# A nanobody against a DUF3617 family protein

The surface this nanobody covers is made mostly of β-strands, with loops at its edges, and it mixes aromatic and aliphatic side chains with glutamines and charged residues. It belongs to a DUF3617 family protein from Sphingomonadales.

Target sequence: MAAAVAGTLLLAPAAAQSPSMAMLGTLQTGQWDIRYREGSAATRLCVRTGREFIQLKHGGAGACSRFVVEDAPGMVTVQYTCRGNGYGRTSIRRETPALVQIESQGIADGQPFALTAEARRTGACR

Starting nanobody: QVQLVETGGGLVQPGGSLRLSCAASGFNFSDSLMGWARQVPGKGLEWVSYILDERFIYYQDSVKGRFTISRDNAKSTVYLQMNSLKPEDTAVYYCATLFFLRGGGGAYTSWGQGTQVTVSS

The two are predicted to dock like this:
Amino acid sequence: MAAAVAGTLLLAPAAAQSPSMAMLGTLQTGQWDIRYREGSAATRLCVRTGREFIQLKHGGAGACSRFVVEDAPGMVTVQYTCRGNGYGRTSIRRETPALVQIESQGIADGQPFALTAEARRTGACR
Amino acid sequence: QVQLVETGGGLVQPGGSLRLSCAASGFNFSDSLMGWARQVPGKGLEWVSYILDERFIYYQDSVKGRFTISRDNAKSTVYLQMNSLKPEDTAVYYCATLFFLRGGGGAYTSWGQGTQVTVSS
Repeated sequence: MAAAVAGTLLLAPAAAQSPSMAMLGTLQTGQWDIRYREGSAATRLCVRTGREFIQLKHGGAGACSRFVVEDAPGMVTVQYTCRGNGYGRTSIRRETPALVQIESQGIADGQPFALTAEARRTGACR
Repeated sequence: QVQLVETGGGLVQPGGSLRLSCAASGFNFSDSLMGWARQVPGKGLEWVSYILDERFIYYQDSVKGRFTISRDNAKSTVYLQMNSLKPEDTAVYYCATLFFLRGGGGAYTSWGQGTQVTVSS
């Protein structure tokens, strides 16, 4: 019985192109220093996936959903909504795997915000 | 030279409606957060509503269900439809924007000249 010759073709998924926000995965892991152009105090962030840069204003609070607006080799733009605490739109531009420029704007605690930050890897996380 | 020009203010009775318009120029309107603030007598400046796009809209609790913000990116114009107006809505209403300069030059806020809304019997 010739059941093995069904001629199974390997079908590639038509929609599969690349992982969502692949550029963030190219960033070095470790501790990053974040400096804000608007004069806020510099902060530190332990980066594991690169997605830690999306919600600098809102932090890791609550249930925030995300929507990718732009996903390119050098630039990612994400809109996110934090139920009950506003929303943001963040653009992350890679200059090197250890250096990114961040622009983020939106609403937090009922107030408009806009920030520009430079993040630079400085070492290992503690 | 950012310009924001408000129109549509006026005198209206309680329960009435007004539609404010803000024509914008001198910046990348489509990528900018647009909004309305108001100067209420005796209370200082307070934010009323913001819009980035149709999915990212905010309203102050006191105006939810009565006010609707919208934008037309082709006309570089933001609107505030104000229904069921109350005397406490009496204020000068300002159009506002937060925008980024090209090349990472930072974030800026700009304001219009304001339009008076008076809700009175």

All structures, and all verdicts on whether a change helps, harms or preserves binding, are computed rather than measured. Numbering is sequential along each chain and follows no antibody scheme. Each mutant is made from the baseline, the best design so far, and compared with it.

## CDR2 and the target's strands

What happens when the binder's CDR2 takes D53N and F56S?

Prediction: Computed affinity falls. In the baseline, D53 hydrogen-bonds to target Q79, while F56 rests against target Q79, Y80 and Y87 and has a backbone hydrogen bond with Y87. The mutant cannot be placed with confidence. Losing the charge, the nonpolar bulk or both could be responsible.

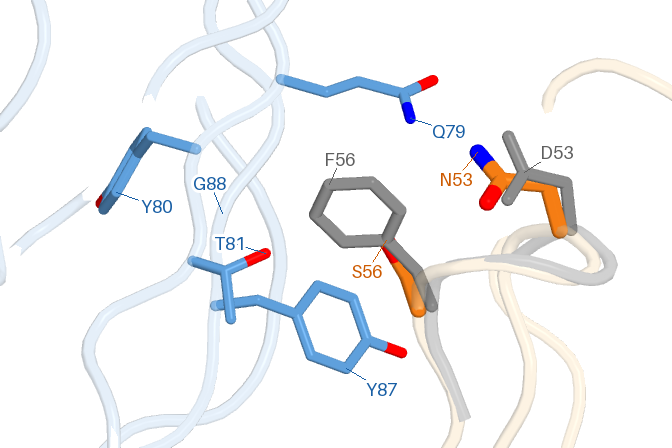
D53N and F56S laid onto the earlier pose, with old side chains gray, new ones orange, and target Q79, Y80 and Y87 blue. Throughout, dashed lines are the polar contacts of just the one model drawn; a bond that most other predictions lack is treated as absent in the text.

What does F56L do on its own?

Prediction: Modelled affinity rises, and this mutant becomes the baseline. Leucine gives up the contact with target Y80 but keeps the packing against Q79 and Y87 and the backbone hydrogen bond. A smaller nonpolar side chain may fit here more easily than a rigid ring.

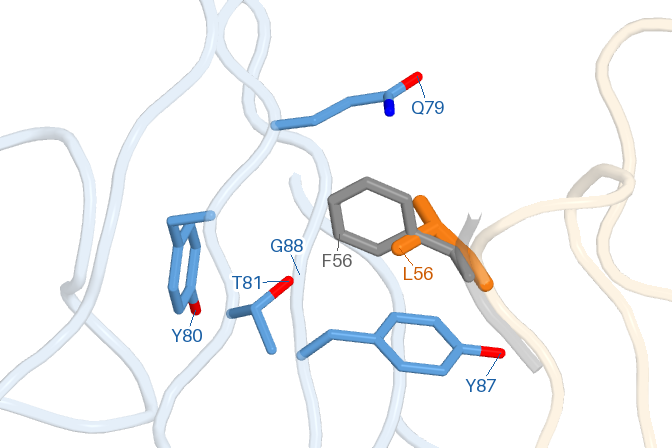
F56L beside target Q79, Y80 and Y87.

How do L52M in CDR2 and G105V in CDR3 fare together?

Prediction: The pair is computed to be unfavorable. Methionine meets the same target residues as leucine: Y87, R89 and Q105. Binder position 105 goes from grazing target R37 to forming a backbone hydrogen bond with it. These contacts do not explain the decline.

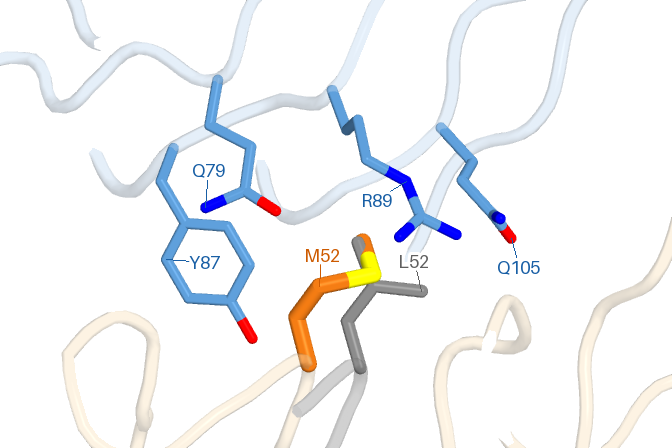
L52M among target Y87, R89 and Q105.

## The strand face and neighboring loops

What if L33V shortens a side chain in CDR1?

Prediction: Expected affinity falls sharply. L33 only brushes target Y87, Q105, G106 and P112, yet with valine the binder has no reliable placement. Leucine may fill a space that the shorter, β-branched valine cannot reach, so light contact need not mean that a residue is dispensable.

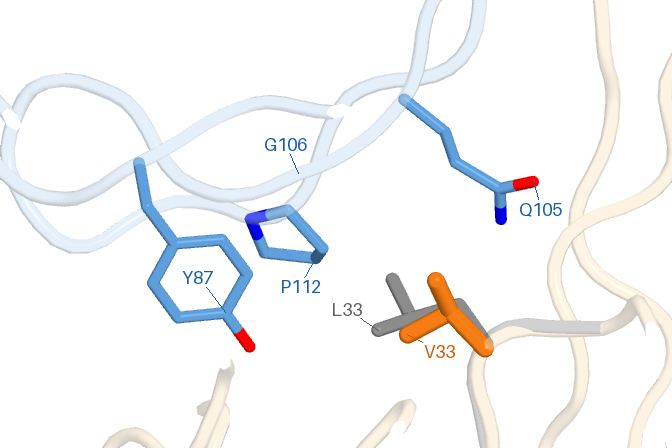
L33V laid onto the earlier pose, near target Y87, Q105, G106 and P112.

What is the effect of G105L in the binder's CDR3?

Prediction: Computed affinity is about the same, and the baseline stays. Like glycine, leucine only skims target R37, so its added nonpolar surface seems to go unused. Binder L33 settles against target P112 without an evident benefit.

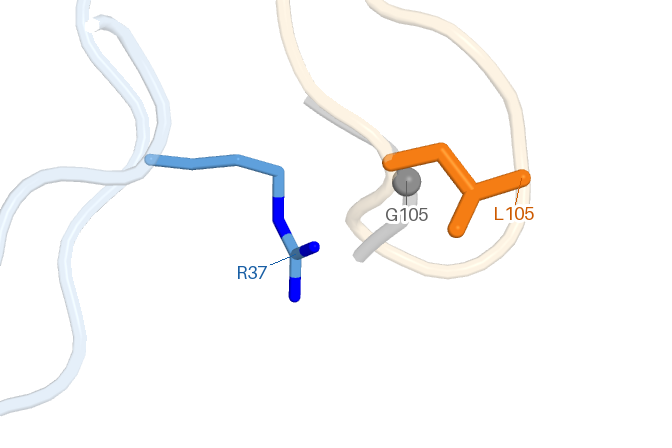
G105L next to target R37.

How does CDR2 respond to L52F with L56I?

Prediction: This combination is computed to be strongly unfavorable. The baseline's leucines share target Y87, with L52 also against R89 and Q105 and L56 against Q79. No dependable pose emerges for the mutant. A ring at 52 could crowd the site, or branching near the backbone at 56 could disturb its hydrogen bond to Y87.

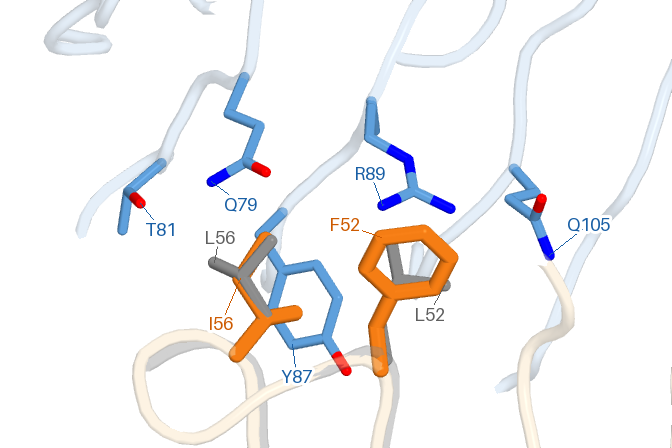
L52F and L56I laid onto the earlier pose, with target Q79, Y87, R89 and Q105.

And Y50W with L52T, also in CDR2?

Prediction: Modelled affinity falls steeply. Y50 lies against target I107 and P112, and L52 against Y87, R89 and Q105, but the mutant's contacts are uncertain. Tryptophan may be too large, or the small, polar threonine may cover its patch poorly.

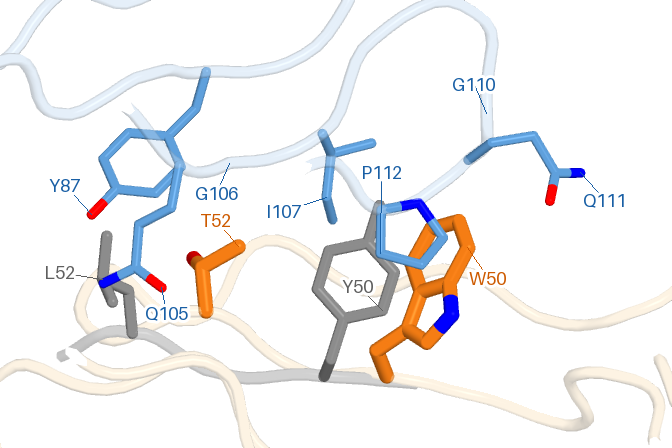
Y50W and L52T near target Y87, Q105, I107 and P112.

## The periphery and flanking contacts

What comes of S30R in CDR1 and T109K in CDR3?

Prediction: Expected affinity rises, and both changes enter the baseline. Neither position has a steady contact with the target before or after, so contacts offer no explanation. Both changes add positive charge, which might act at a distance or alter the loops, but neither can be credited alone.

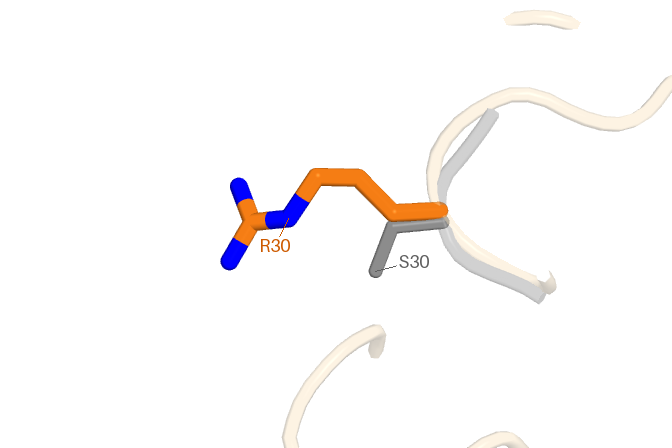
S30R, with no target residue close enough to be drawn.

What about E54G in CDR2 and F99Y in CDR3?

Prediction: The pair is computed to be roughly neutral and is not kept. Neither the old nor the new residues engage the target steadily, which may be why removing a charge and adding a hydroxyl have little net effect.

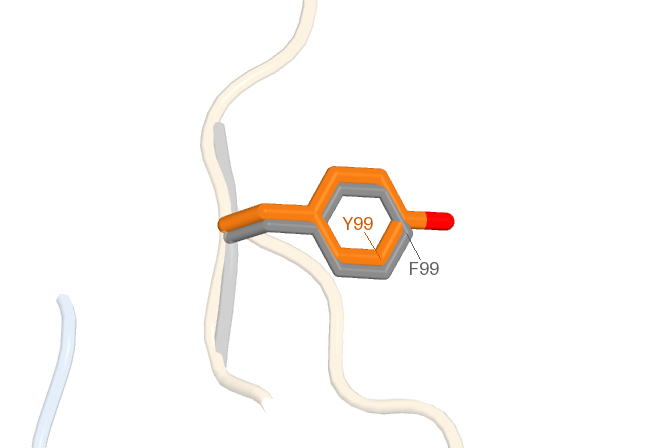
F99Y, with no target residue within drawing range.

What if E54G is paired with L56F instead?

Prediction: Computed affinity falls. Position 54 still has no steady contact, and phenylalanine repeats leucine's packing against target Q79 and Y87 and its backbone hydrogen bond. The contacts reveal no cause, but the earlier gain from F56L alone points to the returning ring.

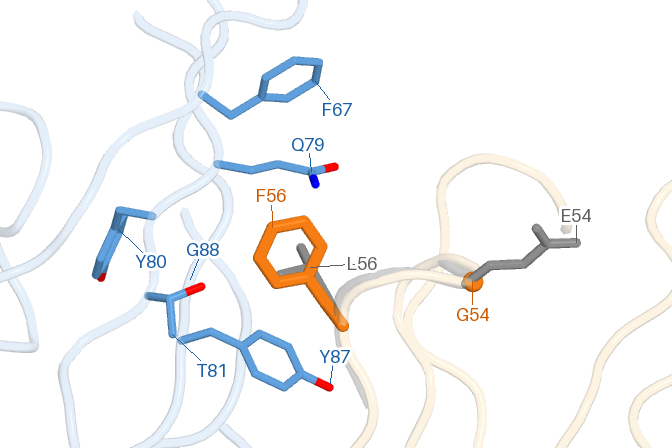
L56F and E54G with target F67, Q79, Y80 and Y87.

How does the binder's CDR3 respond to F100K and G105Q?

Prediction: There is a large fall in modelled affinity. F100 spreads over target E103, S104, Q105 and A114, whereas binder G105 hardly reaches target R37. The mutant has no trustworthy pose. Lysine might seem a natural partner for E103, but losing the ring's broad packing is a plausible cost, though G105Q may contribute.

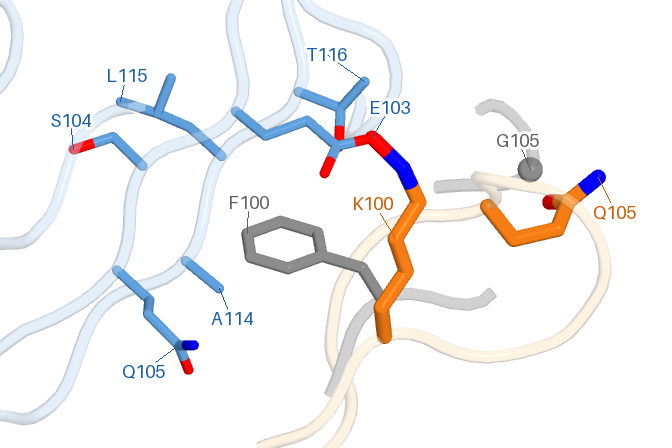
F100K and G105Q with target E103, S104, Q105 and A114.

## Around target Y87 and Q105

What follows from Y50G and L52I in CDR2?

Prediction: The pair is computed to be favorable and joins the baseline. Position 50 trades packing against target I107 and P112 for a backbone hydrogen bond to Y87. I52 keeps leucine's target partners, Y87, R89 and Q105. In the binder's framework, W47 loses a hydrogen bond to target Q111 and comes to rest against I107. Removing the tyrosine may let the surfaces settle closer, although the two changes are not tested separately.

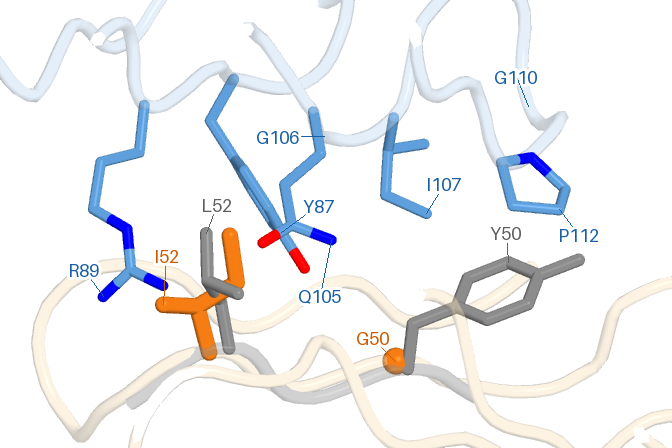
Y50G and L52I amid target Y87, R89, Q105, I107 and P112.

What do L56Q and Y58L do further along CDR2?

Prediction: Expected affinity falls a long way. Q56 still lies against target Q79 and Y87, and replaces the backbone hydrogen bond to Y87 with hydrogen bonds to Q79 and the backbones of Y80 and G88. L58 retains target I107 but loses tyrosine's contacts with Y87 and G110. Binder L33 gains a backbone hydrogen bond to target Q105. Polar groups must shed water to pair up, so the new bonds may not repay the lost packing.

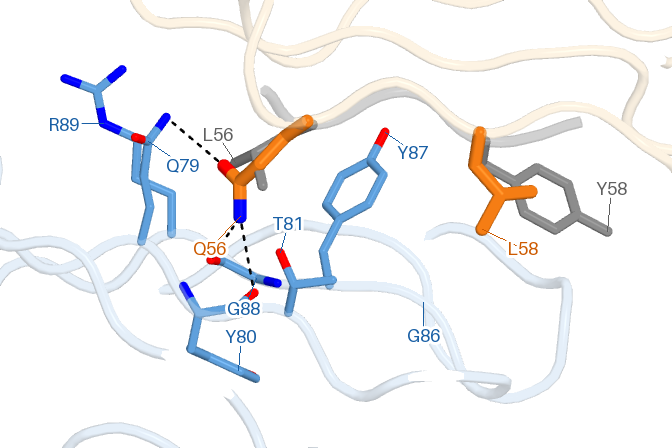
L56Q and Y58L with target Q79, Y80, Y87 and G88.

What happens with L98G and F99G in CDR3?

Prediction: These changes are computed to be highly unfavorable. L98 covers target P112, F113 and A114 and has a backbone hydrogen bond to Q105, which F99 touches lightly. The glycines merely graze A114. Binder G50 and G104 lose backbone hydrogen bonds to target Y87 and R37 respectively, and binder A107 loses its packing against target A114. Binder D31 and L33 gain backbone bonds to target Q105, but lost nonpolar contact and a looser loop probably outweigh them.

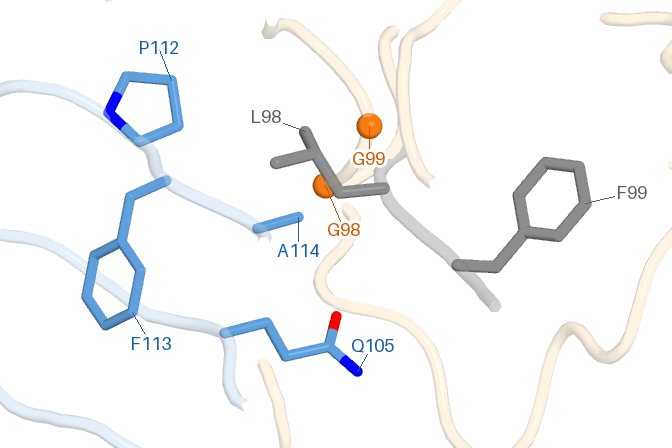
L98G and F99G beside target Q105, P112, F113 and A114.

What if G50Y restores the CDR2 tyrosine while K109D reverses a charge in CDR3?

Prediction: Computed affinity falls markedly. In the baseline, G50 has its backbone hydrogen bond to target Y87, and K109 has no steady partner. The mutant's placement is unresolved. Earlier baselines accommodate Y50, so its bulk alone is an incomplete explanation. It may fit poorly alongside I52, or the negative charge may be costly.

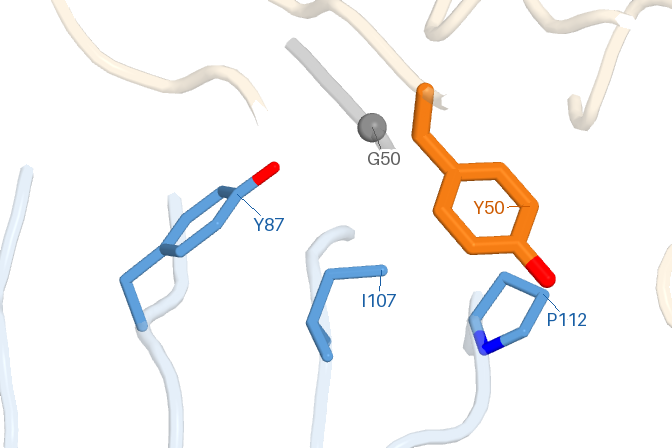
G50Y near target Y87, I107 and P112.

How do R55Y and I57T in CDR2 compare with the baseline?

Prediction: Modelled affinity falls substantially. R55 leans on target F67, a contact that tyrosine does not maintain, while position 57 only brushes target Y87 either way. A backbone hydrogen bond to target Q105 is lost at binder L98 and gained at D31. Arginine often pairs well with aromatic rings, so its loss may matter, though threonine could also unsettle CDR2.

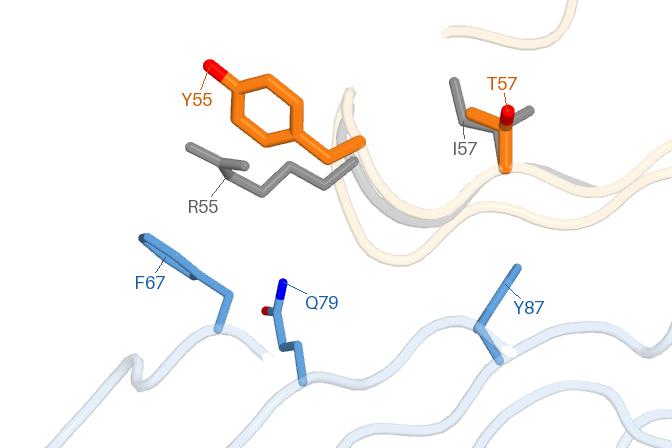
R55Y and I57T with target F67, Q79 and Y87.

What results when I52L and L56F return two CDR2 positions to their starting residues?

Prediction: The mutant is computed to be very unfavorable. L52 keeps target Y87 and Q105 but loses R89. F56 adds target Y80 to leucine's contacts, and binder L33 gains a backbone hydrogen bond to target Q105. Phenylalanine at 56 again accompanies the poorer result, and the lost R89 contact may add to the cost.

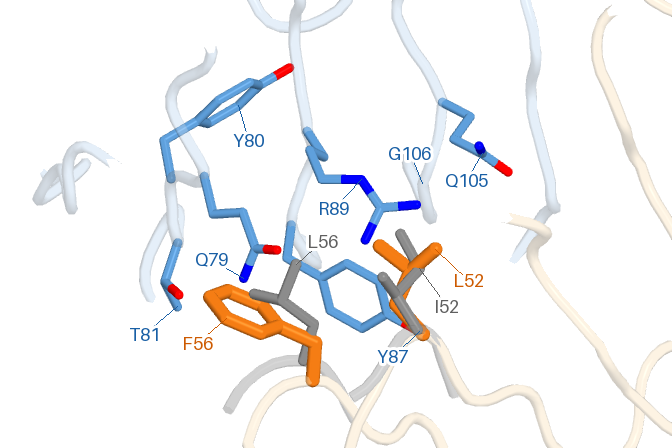
I52L and L56F among target Q79, Y80, Y87, R89 and Q105.

## The whole interface

The best design carries S30R, Y50G, L52I, F56L and T109K. Its predicted affinity is far above that of the start, and its interface is modelled with confidence.

Final nanobody: QVQLVETGGGLVQPGGSLRLSCAASGFNFRDSLMGWARQVPGKGLEWVSGIIDERLIYYQDSVKGRFTISRDNAKSTVYLQMNSLKPEDTAVYYCATLFFLRGGGGAYKSWGQGTQVTVSS

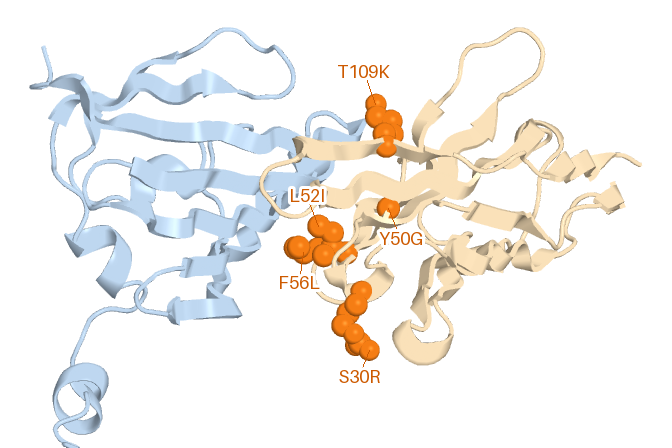
The final complex, with the target pale blue, the binder pale orange and the side chains that differ from the start as orange spheres.

The predictions favor medium-sized aliphatic side chains around target Y87: leucine at binder position 56, and isoleucine at 52 together with glycine at 50. The favored design also keeps D53 bonded to target Q79, R55 against target F67, and the aromatic W47 and Y58 against target I107. In CDR1, position 33 prefers leucine to valine. In CDR3, the large nonpolar L98 and F100 cover the strands around target Q105 and A114, while binder G104 and A107 form backbone hydrogen bonds with target R37 and E38. Away from direct contact, binder R30 and K109 are favored as a pair.

The predictions argue against shortening L33 or putting phenylalanine at 56. With less certainty, because these changes come in pairs, they also disfavor polar residues at 52 or 56, a ring at 52, tryptophan at 50, and replacing R55, Y58, L98 or F100. On this surface, modelled affinity appears to depend more on well-fitted packing than on extra hydrogen bonds.